The target was a 4Fe-4S domain-containing protein from Thermoprotei, possibly a single domain of it.

Target sequence: MKAGIVNDFKIRVTSSKCPLPRFSITIEALSPEPLGDAVKILAFKFPPSKAIYSQEQRAVTLRIFDRMIGIYENGLITFCAENLEEAKNLLKKIVKIIREAQKEAIVKGVPDIRELEKWSKLNPLELYNYLPKANCGKCGEKTCIAFAAKVLSGEKKLEDCNLLRENKYSNLVKKMIEKYGNRIVEALGWKKITY

Starting nanobody, numbered sequentially along the chain: QVQLVESGGGLVQAGGSLRLACIASGRTSSLYAMAWFRQAPGKEREFVAAIRLSFGLTYYGESVKGRFTISRDNAKNTVYLQMNRLKPEDTAVYFCAATDYAGIKLRSESFYDFWGQGTQVTVSS

Computed backbone of the complex, before any changes:
């Protein structure tokens, strides 16, 4: 069993099978301390289709770097890799993402289960209700419903809609914040909210 | 192919303790995780505990947390379930389970491909 340390995480190549046949090895990495509820923040760092938090498993699954990456509240990280060098490089990137989530947990607190549910269920029609519906095209999308879909896929930011920043439409963002809270609205790419 | 054999079941008074063992044989070198599930009469099979074999990380169902401890023999392929402060509600057939595939969903029955035949635990009041 090959072992090492990357950014204070222990890394091991396991002898277990990877469900993805493209990859040669299975990796487990372990944080020196549990990661705790900060793991829930990771669900908001990526589009809802690419990050799923499981209360049953106490883990988030990320669909990034062409694979599934498991990150547990107990500090375990799991993924498949082509080789150990790739695995170490990926782990450095994953640890950086985790550290950013830990900082956010200190500043904003951790999301509760209702925030996670609202995020996971958010769809383009629901987001569209809070857009100007002018279909002006200035954001680069022909319609506001197309813009809503692009925001939820992570291809556009909510702030790319210039009309939402105008006084005429300022109440739409206020209503969105009332419904979903600051964390979700910021995750959709609205500028940092300093209330 | 992996075979799992449970042992250590029996009758015990409420408040007592019991230790189950599960011995894995066959192609065990690639095992990823081992777990205990239980099934009381007329009920669905329930997750009890699991261990990831590499780092030895442990996972527990809410109803047993703080009372049960899963561990492994570092020599090989045996996993134990130490059951303390037993309650009549712990009465069930206890099944050992294992998988040789890496994954996330250790609490789910479908994660495990290999299963023992089970051992009966009866807790009298």
């Amino acid at each position: 069993m090959k072992a090492g340390i990357v950014n204070d995480f222990k890394i091991r190549v396991t002898s277990s099978k990877c469900p993805l046949p493209r990859f040669s090895i299975t990796i487990e990495a372990l944080s020196p301390e549990p990661l705790g509820d900060a793991v829930k923040i990771l669900a908001f760092k990526f589009p809802p289709s690419k990050a799923i938090y499981s209360q049953e498993q106490r883990a988030v699954t990320l669909r990034i770097f062409d694979r599934m990456i498991g990150i547990y509240e107990n500090g375990l990280i799991t993924f498949c890799a082509e080789n150990l060098e790739e695995a170490k490089n990926l782990l450095k990137k994953i640890v950086k993402i985790i550290r950013e989530a830990q900082k956010e947990a200190i500043v904003k607190g951790v999301p509760d289960i209702r925030e996670l549910e609202k995020w996971s269920k958010l769809n383009p029609l629901e987001l569209y209700n809070y857009l100007p519906k002018a279909n002006c095209g200035k954001c680069g999308e022909k319609t506001c419903i197309a813009f809503a879909a692009k925001v939820l896929s992570g291809e556009k930011k909510l702030e790319d809609c210039n009309l939402l920043r105008e006084n005429k439409y300022s109440n739409l963002v206020k209503k969105m914040i009332e419904k979903y809270g600051n964390r979700i609205v910021e995750a959709l790419g609205w500028k940092k909210i300093t209330y | 192919q992996v075979q799992l054999v449970e042992s250590g079941g029996g009758l015990v008074q409420a408040g007592g303790s019991l230790r189950l063992a599960c011995i894995a044989s066959g192609r065990t070198s690639s095992l990823y995780a081992m777990a205990w599930f239980r099934q009381a009469p007329g009920k669905e099979r329930e997750f009890v505990a699991a261990i990831r074999l590499s780092f030895g990380l442990t996972y527990y169902g809410e109803s047993v947390k703080g009372r049960f401890t899963i561990s492994r023999d570092n020599a090989k392929n045996t996993v134990y379930l130490q059951m303390n402060r037993l309650k009549p509600e712990d009465t069930a057939v206890y099944f050992c389970a294992a998988t040789d595939y890496a994954g996330i969903k250790l609490r789910s029955e479908s994660f495990y491909d290999f299963w023992g035949q089970g051992t009966q635990v009866t807790v009298s009041s």

All structures and binding outcomes were predicted from models of the complex, and none was measured.

The first mutant changed Tyr101 to Lys and Ile104 to Thr in CDR3. Against the starting design, the predicted outcome was a large loss. Tyr101 had rested on the target's Lys17, Cys18 and Pro19, whereas the lysine only grazed Ser16, perhaps repelled by Lys17. Thr104 kept contact with the target's Tyr72 but left Thr61 and Gly70, and its backbone bonded to Gln57 instead of Tyr72. The starting nanobody remained the working design.

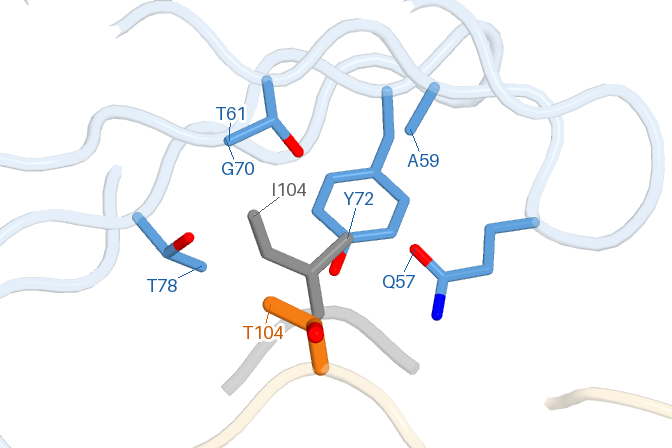
Ile104 to Thr near the target's Gln57, Thr61 and Tyr72, with the old side chain gray, the new one orange and target residues blue. These views use one predicted model apiece and draw its polar contacts as dashes; a bond that most other predictions lack is treated as absent in the text.

Grafting Phe55 to Ile and Leu57 to Val onto the working design greatly loosened its predicted grip. In CDR2, Phe55 had lain across the target's Lys10, Arg12, Glu28, Ala29 and Leu30, with Leu57 against Leu30 and Leu76. The mutant could not be placed reliably. Smaller, beta-branched side chains may have covered this strand surface poorly.

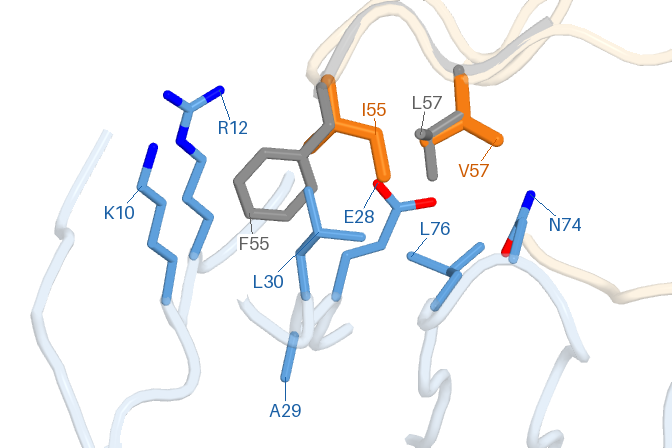
Phe55 to Ile and Leu57 to Val, overlaid on the earlier pose near the target's Arg12, Leu30 and Leu76.

With Arg52 to Gly and Phe55 to Asp, the nanobody was expected to bind far less avidly than the working design. Arg52, in CDR2, had formed a salt bridge with the target's Glu28 and touched Tyr72 and Leu76. No dependable pose emerged, but glycine would leave that space empty, and aspartate would replace a ring with a negative charge near Glu28.

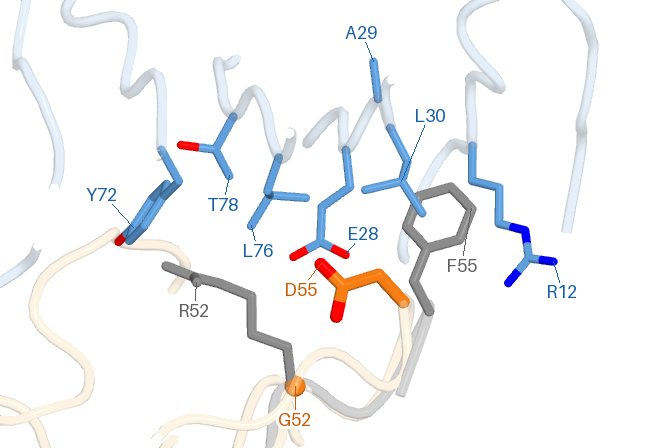
Arg52 to Gly and Phe55 to Asp, overlaid on the earlier pose near the target's Glu28, Tyr72 and Leu76.

When Arg52 to His and Leu106 to Thr were introduced, predicted binding improved. His52 gave up the salt bridge and the target's Tyr72, keeping only Leu76. In CDR3, Thr106 retained the backbone hydrogen bond to the target's Gln57. Elsewhere, the binder's Ser54 added a hydrogen bond to Arg12, Phe55 reached Leu76 and Ile104 reached Ala59, although some other contacts lapsed. A shorter residue at 52 may have let its neighbors settle closer, but neither mutation was tested alone. This became the working design.

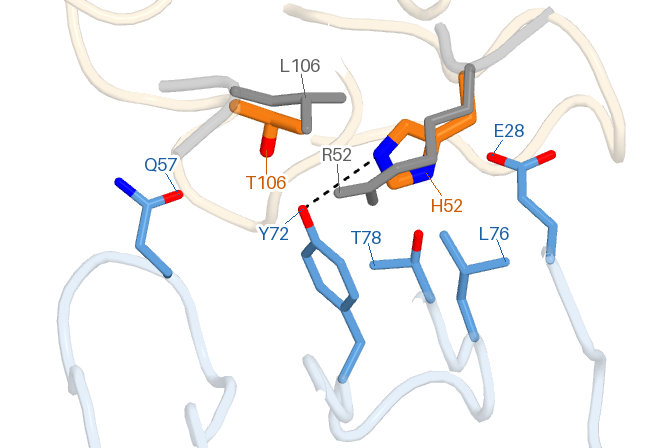
Arg52 to His and Leu106 to Thr with the target's Glu28, Gln57, Tyr72 and Leu76.

Leu57 to Phe with Arg107 to Met was predicted to be a severe impairment. Leu57 had fitted against the target's Leu30 and Leu76, while Arg107, in CDR3, had lain along Glu56 and Gln57 and hydrogen-bonded to both. A ring at 57 might have crowded the leucines, but the modeled placement was too uncertain to tell.

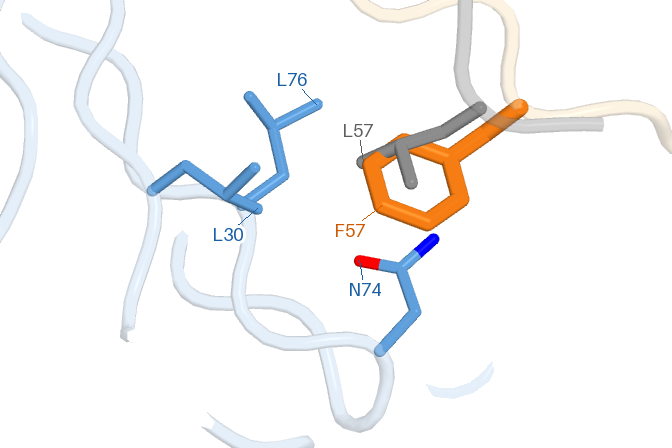
Leu57 to Phe beside the target's Leu30, Asn74 and Leu76.

With Lys105 to Ala and Ser108 to Arg, both in CDR3, the modeled hold loosened. Position 105 only brushed the target's Gln57 and Tyr72, before and after. Arg108 traded serine's hydrogen bond to Gln57 for a salt bridge with the target's Glu56. An exposed charge pair may have been worth less than the short polar contact it replaced.

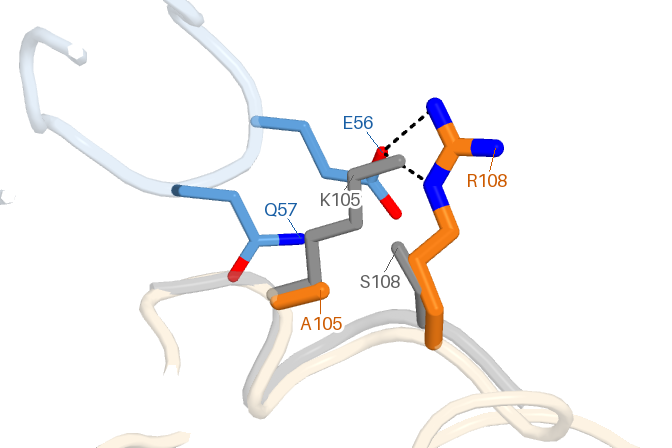
Lys105 to Ala and Ser108 to Arg near the target's Glu56 and Gln57.

For Phe55 to Ile with Arg107 to Tyr, the computed outcome against the working design was a large loss. No trustworthy pose remained to show what became of Phe55's broad contact or Arg107's bonds to the target's Glu56 and Gln57. Isoleucine at 55 had now fared badly with different partners, suggesting that it could not replace the flat ring.

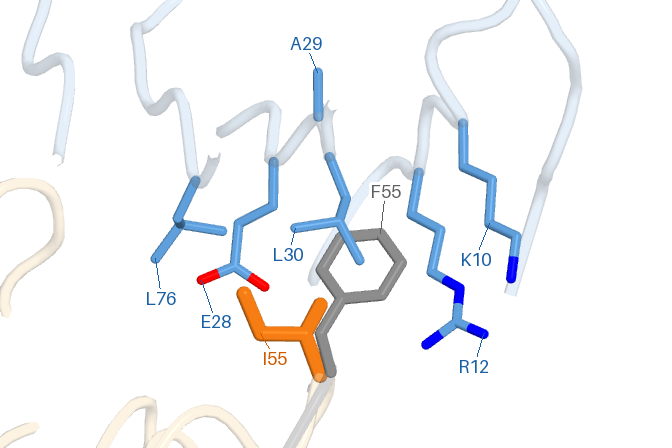
Phe55 to Ile, overlaid on the earlier pose among the target's Lys10, Arg12, Glu28 and Leu30.

Adding Gly103 to Asn and Arg107 to Asn in CDR3 sharply weakened the predicted grip. Gly103's backbone had hydrogen-bonded to the target's Tyr72, which Asn103 scarcely reached. Asn107 made a hydrogen bond to the target's Gln57 but no longer lay along it or Glu56, and the binder's Ser108 lost its own bond to Gln57. The loop may have needed glycine's flexibility, more nonpolar surface at 107, or both.

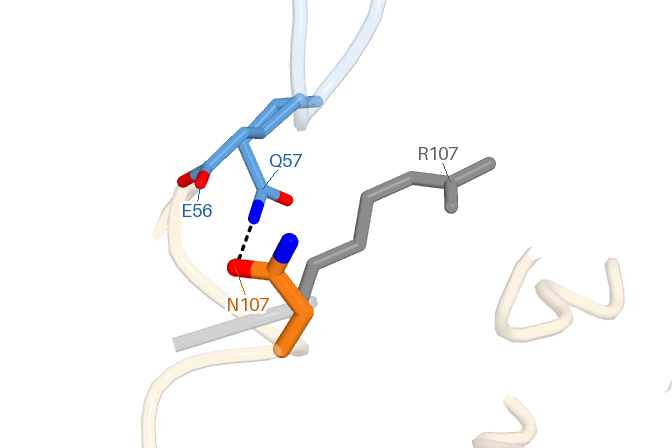
Arg107 to Asn beside the target's Glu56 and Gln57.

The mutant carrying Ile104 to Trp and Lys105 to Gln was expected to bind much less avidly than the working design. Ile104 had nestled among the target's Ala59, Thr61, Gly70 and Tyr72, while Lys105 had contributed little contact. The new pose was unresolved, though an indole was plausibly too large for the site at 104.

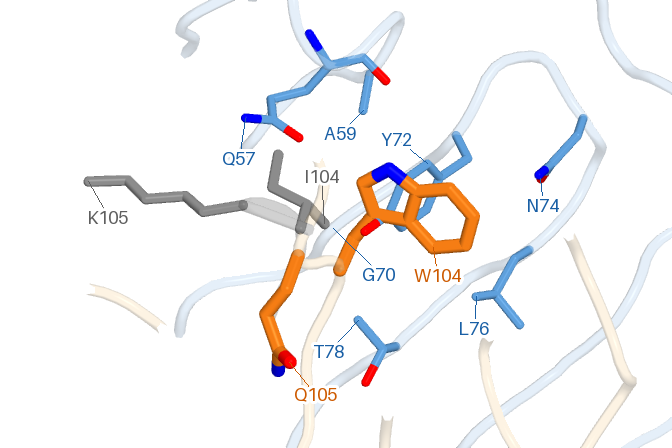
Ile104 to Trp and Lys105 to Gln, overlaid on the earlier pose near the target's Ala59, Gly70 and Tyr72.

Once His52 to Asn and Ile104 to Thr were introduced, modeled binding strengthened. Asn52 exchanged contact with the target's Leu76 for a hydrogen bond to Glu28. Thr104 stayed against the target's Ala59, Gly70 and Tyr72 and hydrogen-bonded to Thr61, so a methyl and a hydroxyl seemed to suit this partly polar site. The same threonine had appeared in the first mutant, whose loss therefore probably reflected Lys101 or the different background. Both mutations entered the working design.

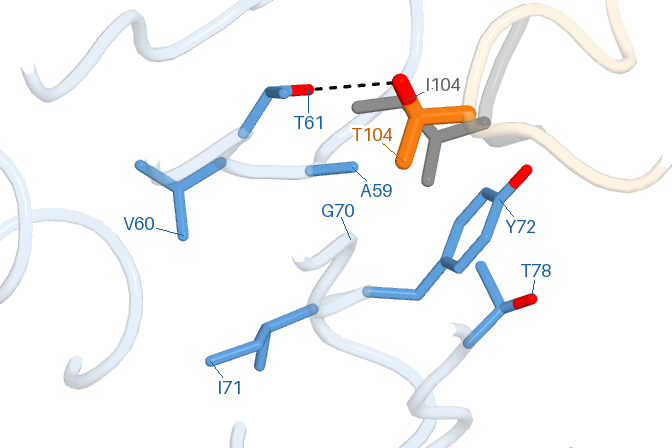
Ile104 to Thr among the target's Ala59, Thr61, Gly70 and Tyr72.

Tyr101 to Gln with Asp113 to Ser was, by prediction, a wash. Gln101 only skimmed the target's Lys17 and Pro19, where tyrosine had rested, and position 113 in CDR3 made no lasting contact either way. The ring at 101 thus appeared dispensable. The working design was kept.

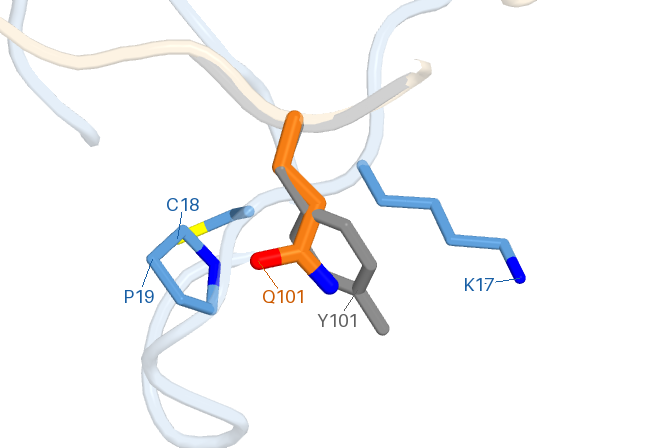
Tyr101 to Gln beside the target's Lys17, Cys18 and Pro19.

With Tyr32 to His and Thr106 to Ser, the computed hold was about unchanged. In CDR1, His32 kept the hydrogen bond to the target's Glu28 but lost tyrosine's snug contact with it and Ser16. Ser106 preserved the bonds to the target's Gln57 and Tyr72 and drew closer to Tyr72, while the binder's Arg107 lost some contact. Gains and losses may have canceled, and neither mutation was kept.

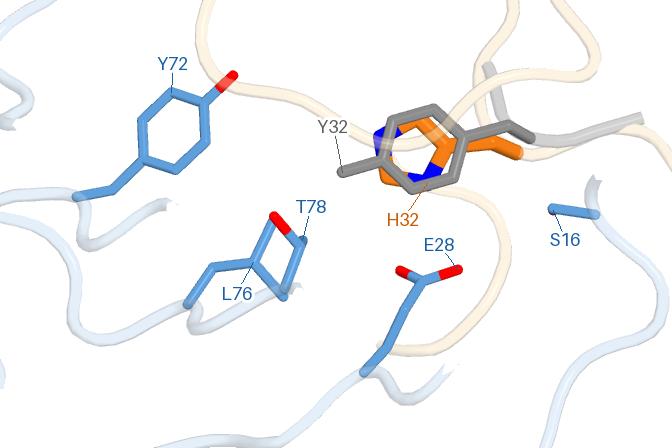
Tyr32 to His near the target's Ser16, Glu28 and Leu76.

The predicted outcome for Leu57 to Asn with Tyr101 to Ala was a heavy loss against the working design, with no credible pose. Since glutamine had been tolerated at 101, suspicion fell more on the polar Asn57 facing the target's Leu30 and Leu76, though alanine might also have been too small.

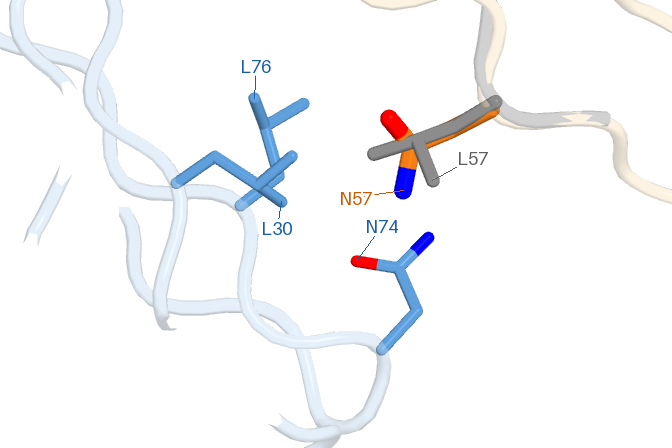
Leu57 to Asn, overlaid on the earlier pose beside the target's Leu30, Asn74 and Leu76.

Grafting on Ser54 to Ile and Lys105 to His greatly loosened the modeled grip. Ser54, in CDR2, had bonded through its backbone to the target's Arg12, and Lys105 had been marginal. The mutant's position was uncertain, so the cause was too, but a bulky hydrophobe might have suited the charged surroundings of 54 poorly.

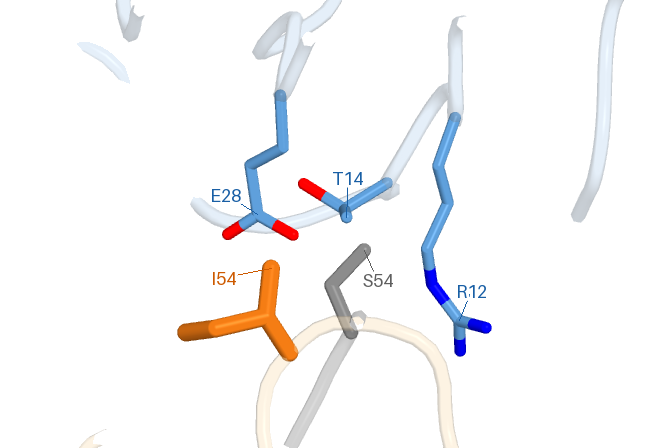
Ser54 to Ile near the target's Arg12, Thr14 and Glu28.

A binder with Phe55 to Trp and Gly103 to Thr was expected to bind far less avidly than the working design. Trp55 covered the same target residues as phenylalanine except Leu76, and Thr103 kept the backbone bond to the target's Tyr72. Such small differences did not explain the drop, although strain from replacing glycine was possible.

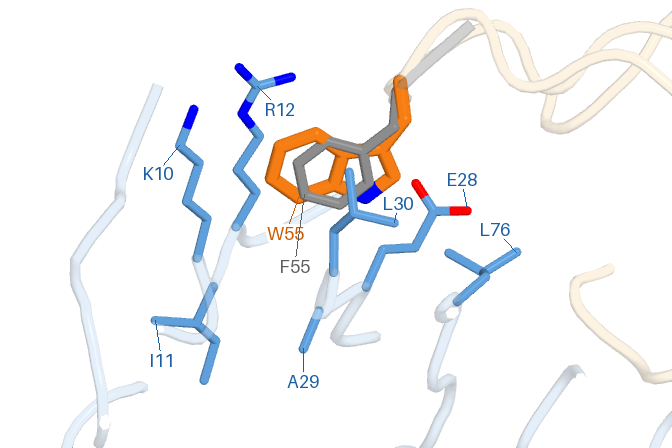
Phe55 to Trp over the target's Lys10, Arg12, Glu28 and Leu30.

When Tyr59 to Trp and Arg107 to Ile were introduced, predicted binding improved. In CDR2, Trp59 gave up a hydrogen bond to the target's Asn74 but spanned Leu76 as well as Tyr72. Ile107 lay against the target's Glu56 and Gln57 and kept the backbone bond to Gln57, so arginine's charge appeared unnecessary. The binder's Tyr32 and Asn52 also reached Leu76, though Tyr32 lost its hydrogen bond to Glu28. Better burial of nonpolar surface may have driven the gain, and the pair joined the working design.

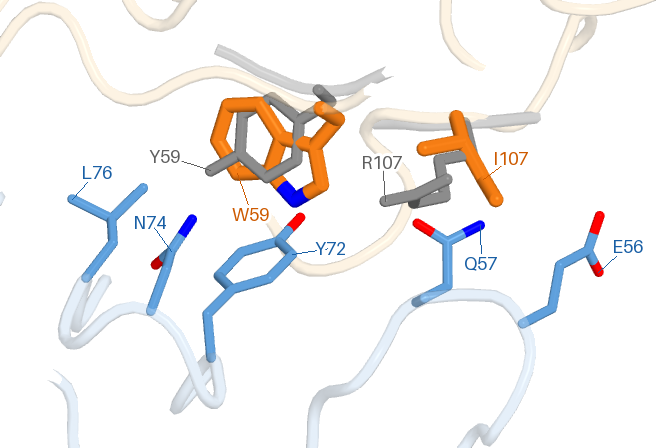
Tyr59 to Trp and Arg107 to Ile with the target's Glu56, Gln57, Tyr72 and Leu76.

Ser30 to Val with Tyr32 to Gln, both in CDR1, was computed to be a major impairment. Val30 lost the backbone bond to the target's Ser16 and hardly met Ser15. Gln32 left the target's Glu28 and Leu76 for Thr14, and the binder's Asp100 lost its backbone pairing with Lys17. The disturbance seemed to have spread into CDR3.

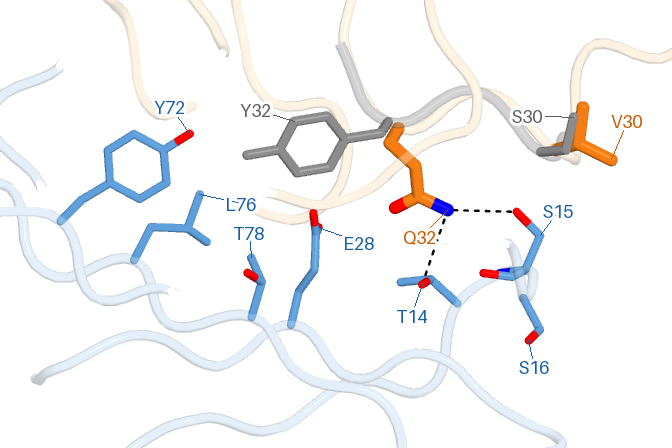
Ser30 to Val and Tyr32 to Gln near the target's Thr14, Ser15, Ser16 and Glu28.

With Lys105 to Arg and Ser108 to Pro, the predicted hold loosened greatly. Lys105's backbone had by now bonded to the target's Tyr72, and arginine lost that bond. Proline, lacking a hydrogen-bond donor, could not keep Ser108's link to the target's Gln57. New hydrogen bonds elsewhere apparently did not compensate, and the working design stood.

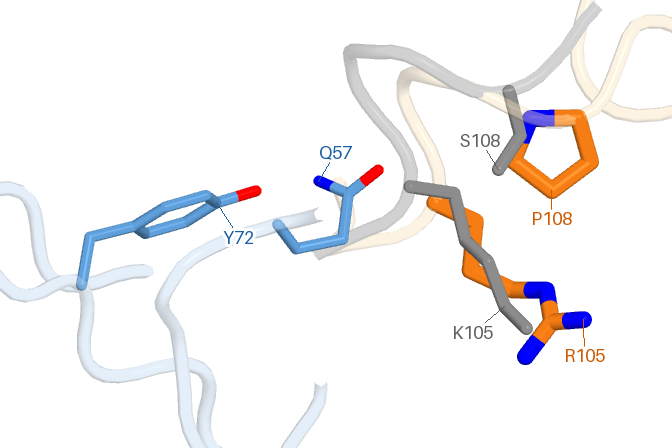
Lys105 to Arg and Ser108 to Pro near the target's Gln57 and Tyr72.

The best design carried Arg52 to Asn, Tyr59 to Trp, Ile104 to Thr, Leu106 to Thr and Arg107 to Ile. It was predicted to bind far better than the start, with a confidently modeled interface.

Final sequence: QVQLVESGGGLVQAGGSLRLACIASGRTSSLYAMAWFRQAPGKEREFVAAINLSFGLTWYGESVKGRFTISRDNAKNTVYLQMNRLKPEDTAVYFCAATDYAGTKTISESFYDFWGQGTQVTVSS

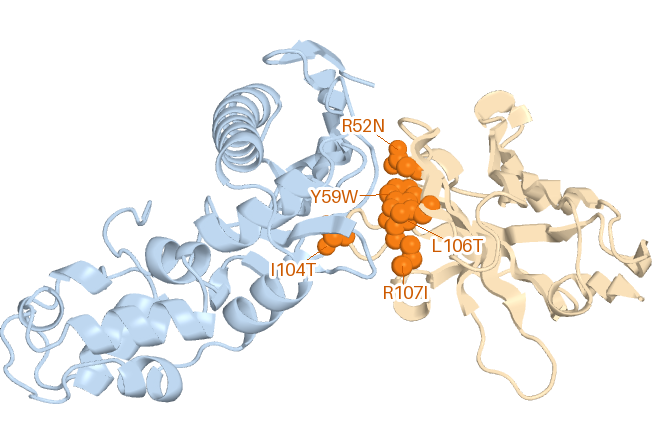
The whole final complex, with the target pale blue, the binder pale orange and side chains differing from the start as orange spheres.

Because mutations came in pairs, lessons about single positions remained inferences. The predictions favored nonpolar cover from the binder's Phe55, Leu57 and Trp59 over the target's strands around Leu30, Tyr72 and Leu76, with a compact polar residue at 52 facing Glu28. In CDR3 they favored glycine at 103, threonine at 104 against the target's Thr61, a small hydroxyl at 106, isoleucine at 107 and serine at 108, in a loop hydrogen-bonded to the target's Gln57 and Tyr72. The binder's Ser30, Ser54 and Asp100 secured the target's Ser16, Arg12 and Lys17, while position 32 accepted tyrosine or histidine and 101 accepted glutamine. The predictions disfavored mutants that replaced Phe55, Leu57 or Gly103, added bulk at 54 or 104, put a positive charge at 101, or gave up the hydrogen bond from 108 to the target's Gln57.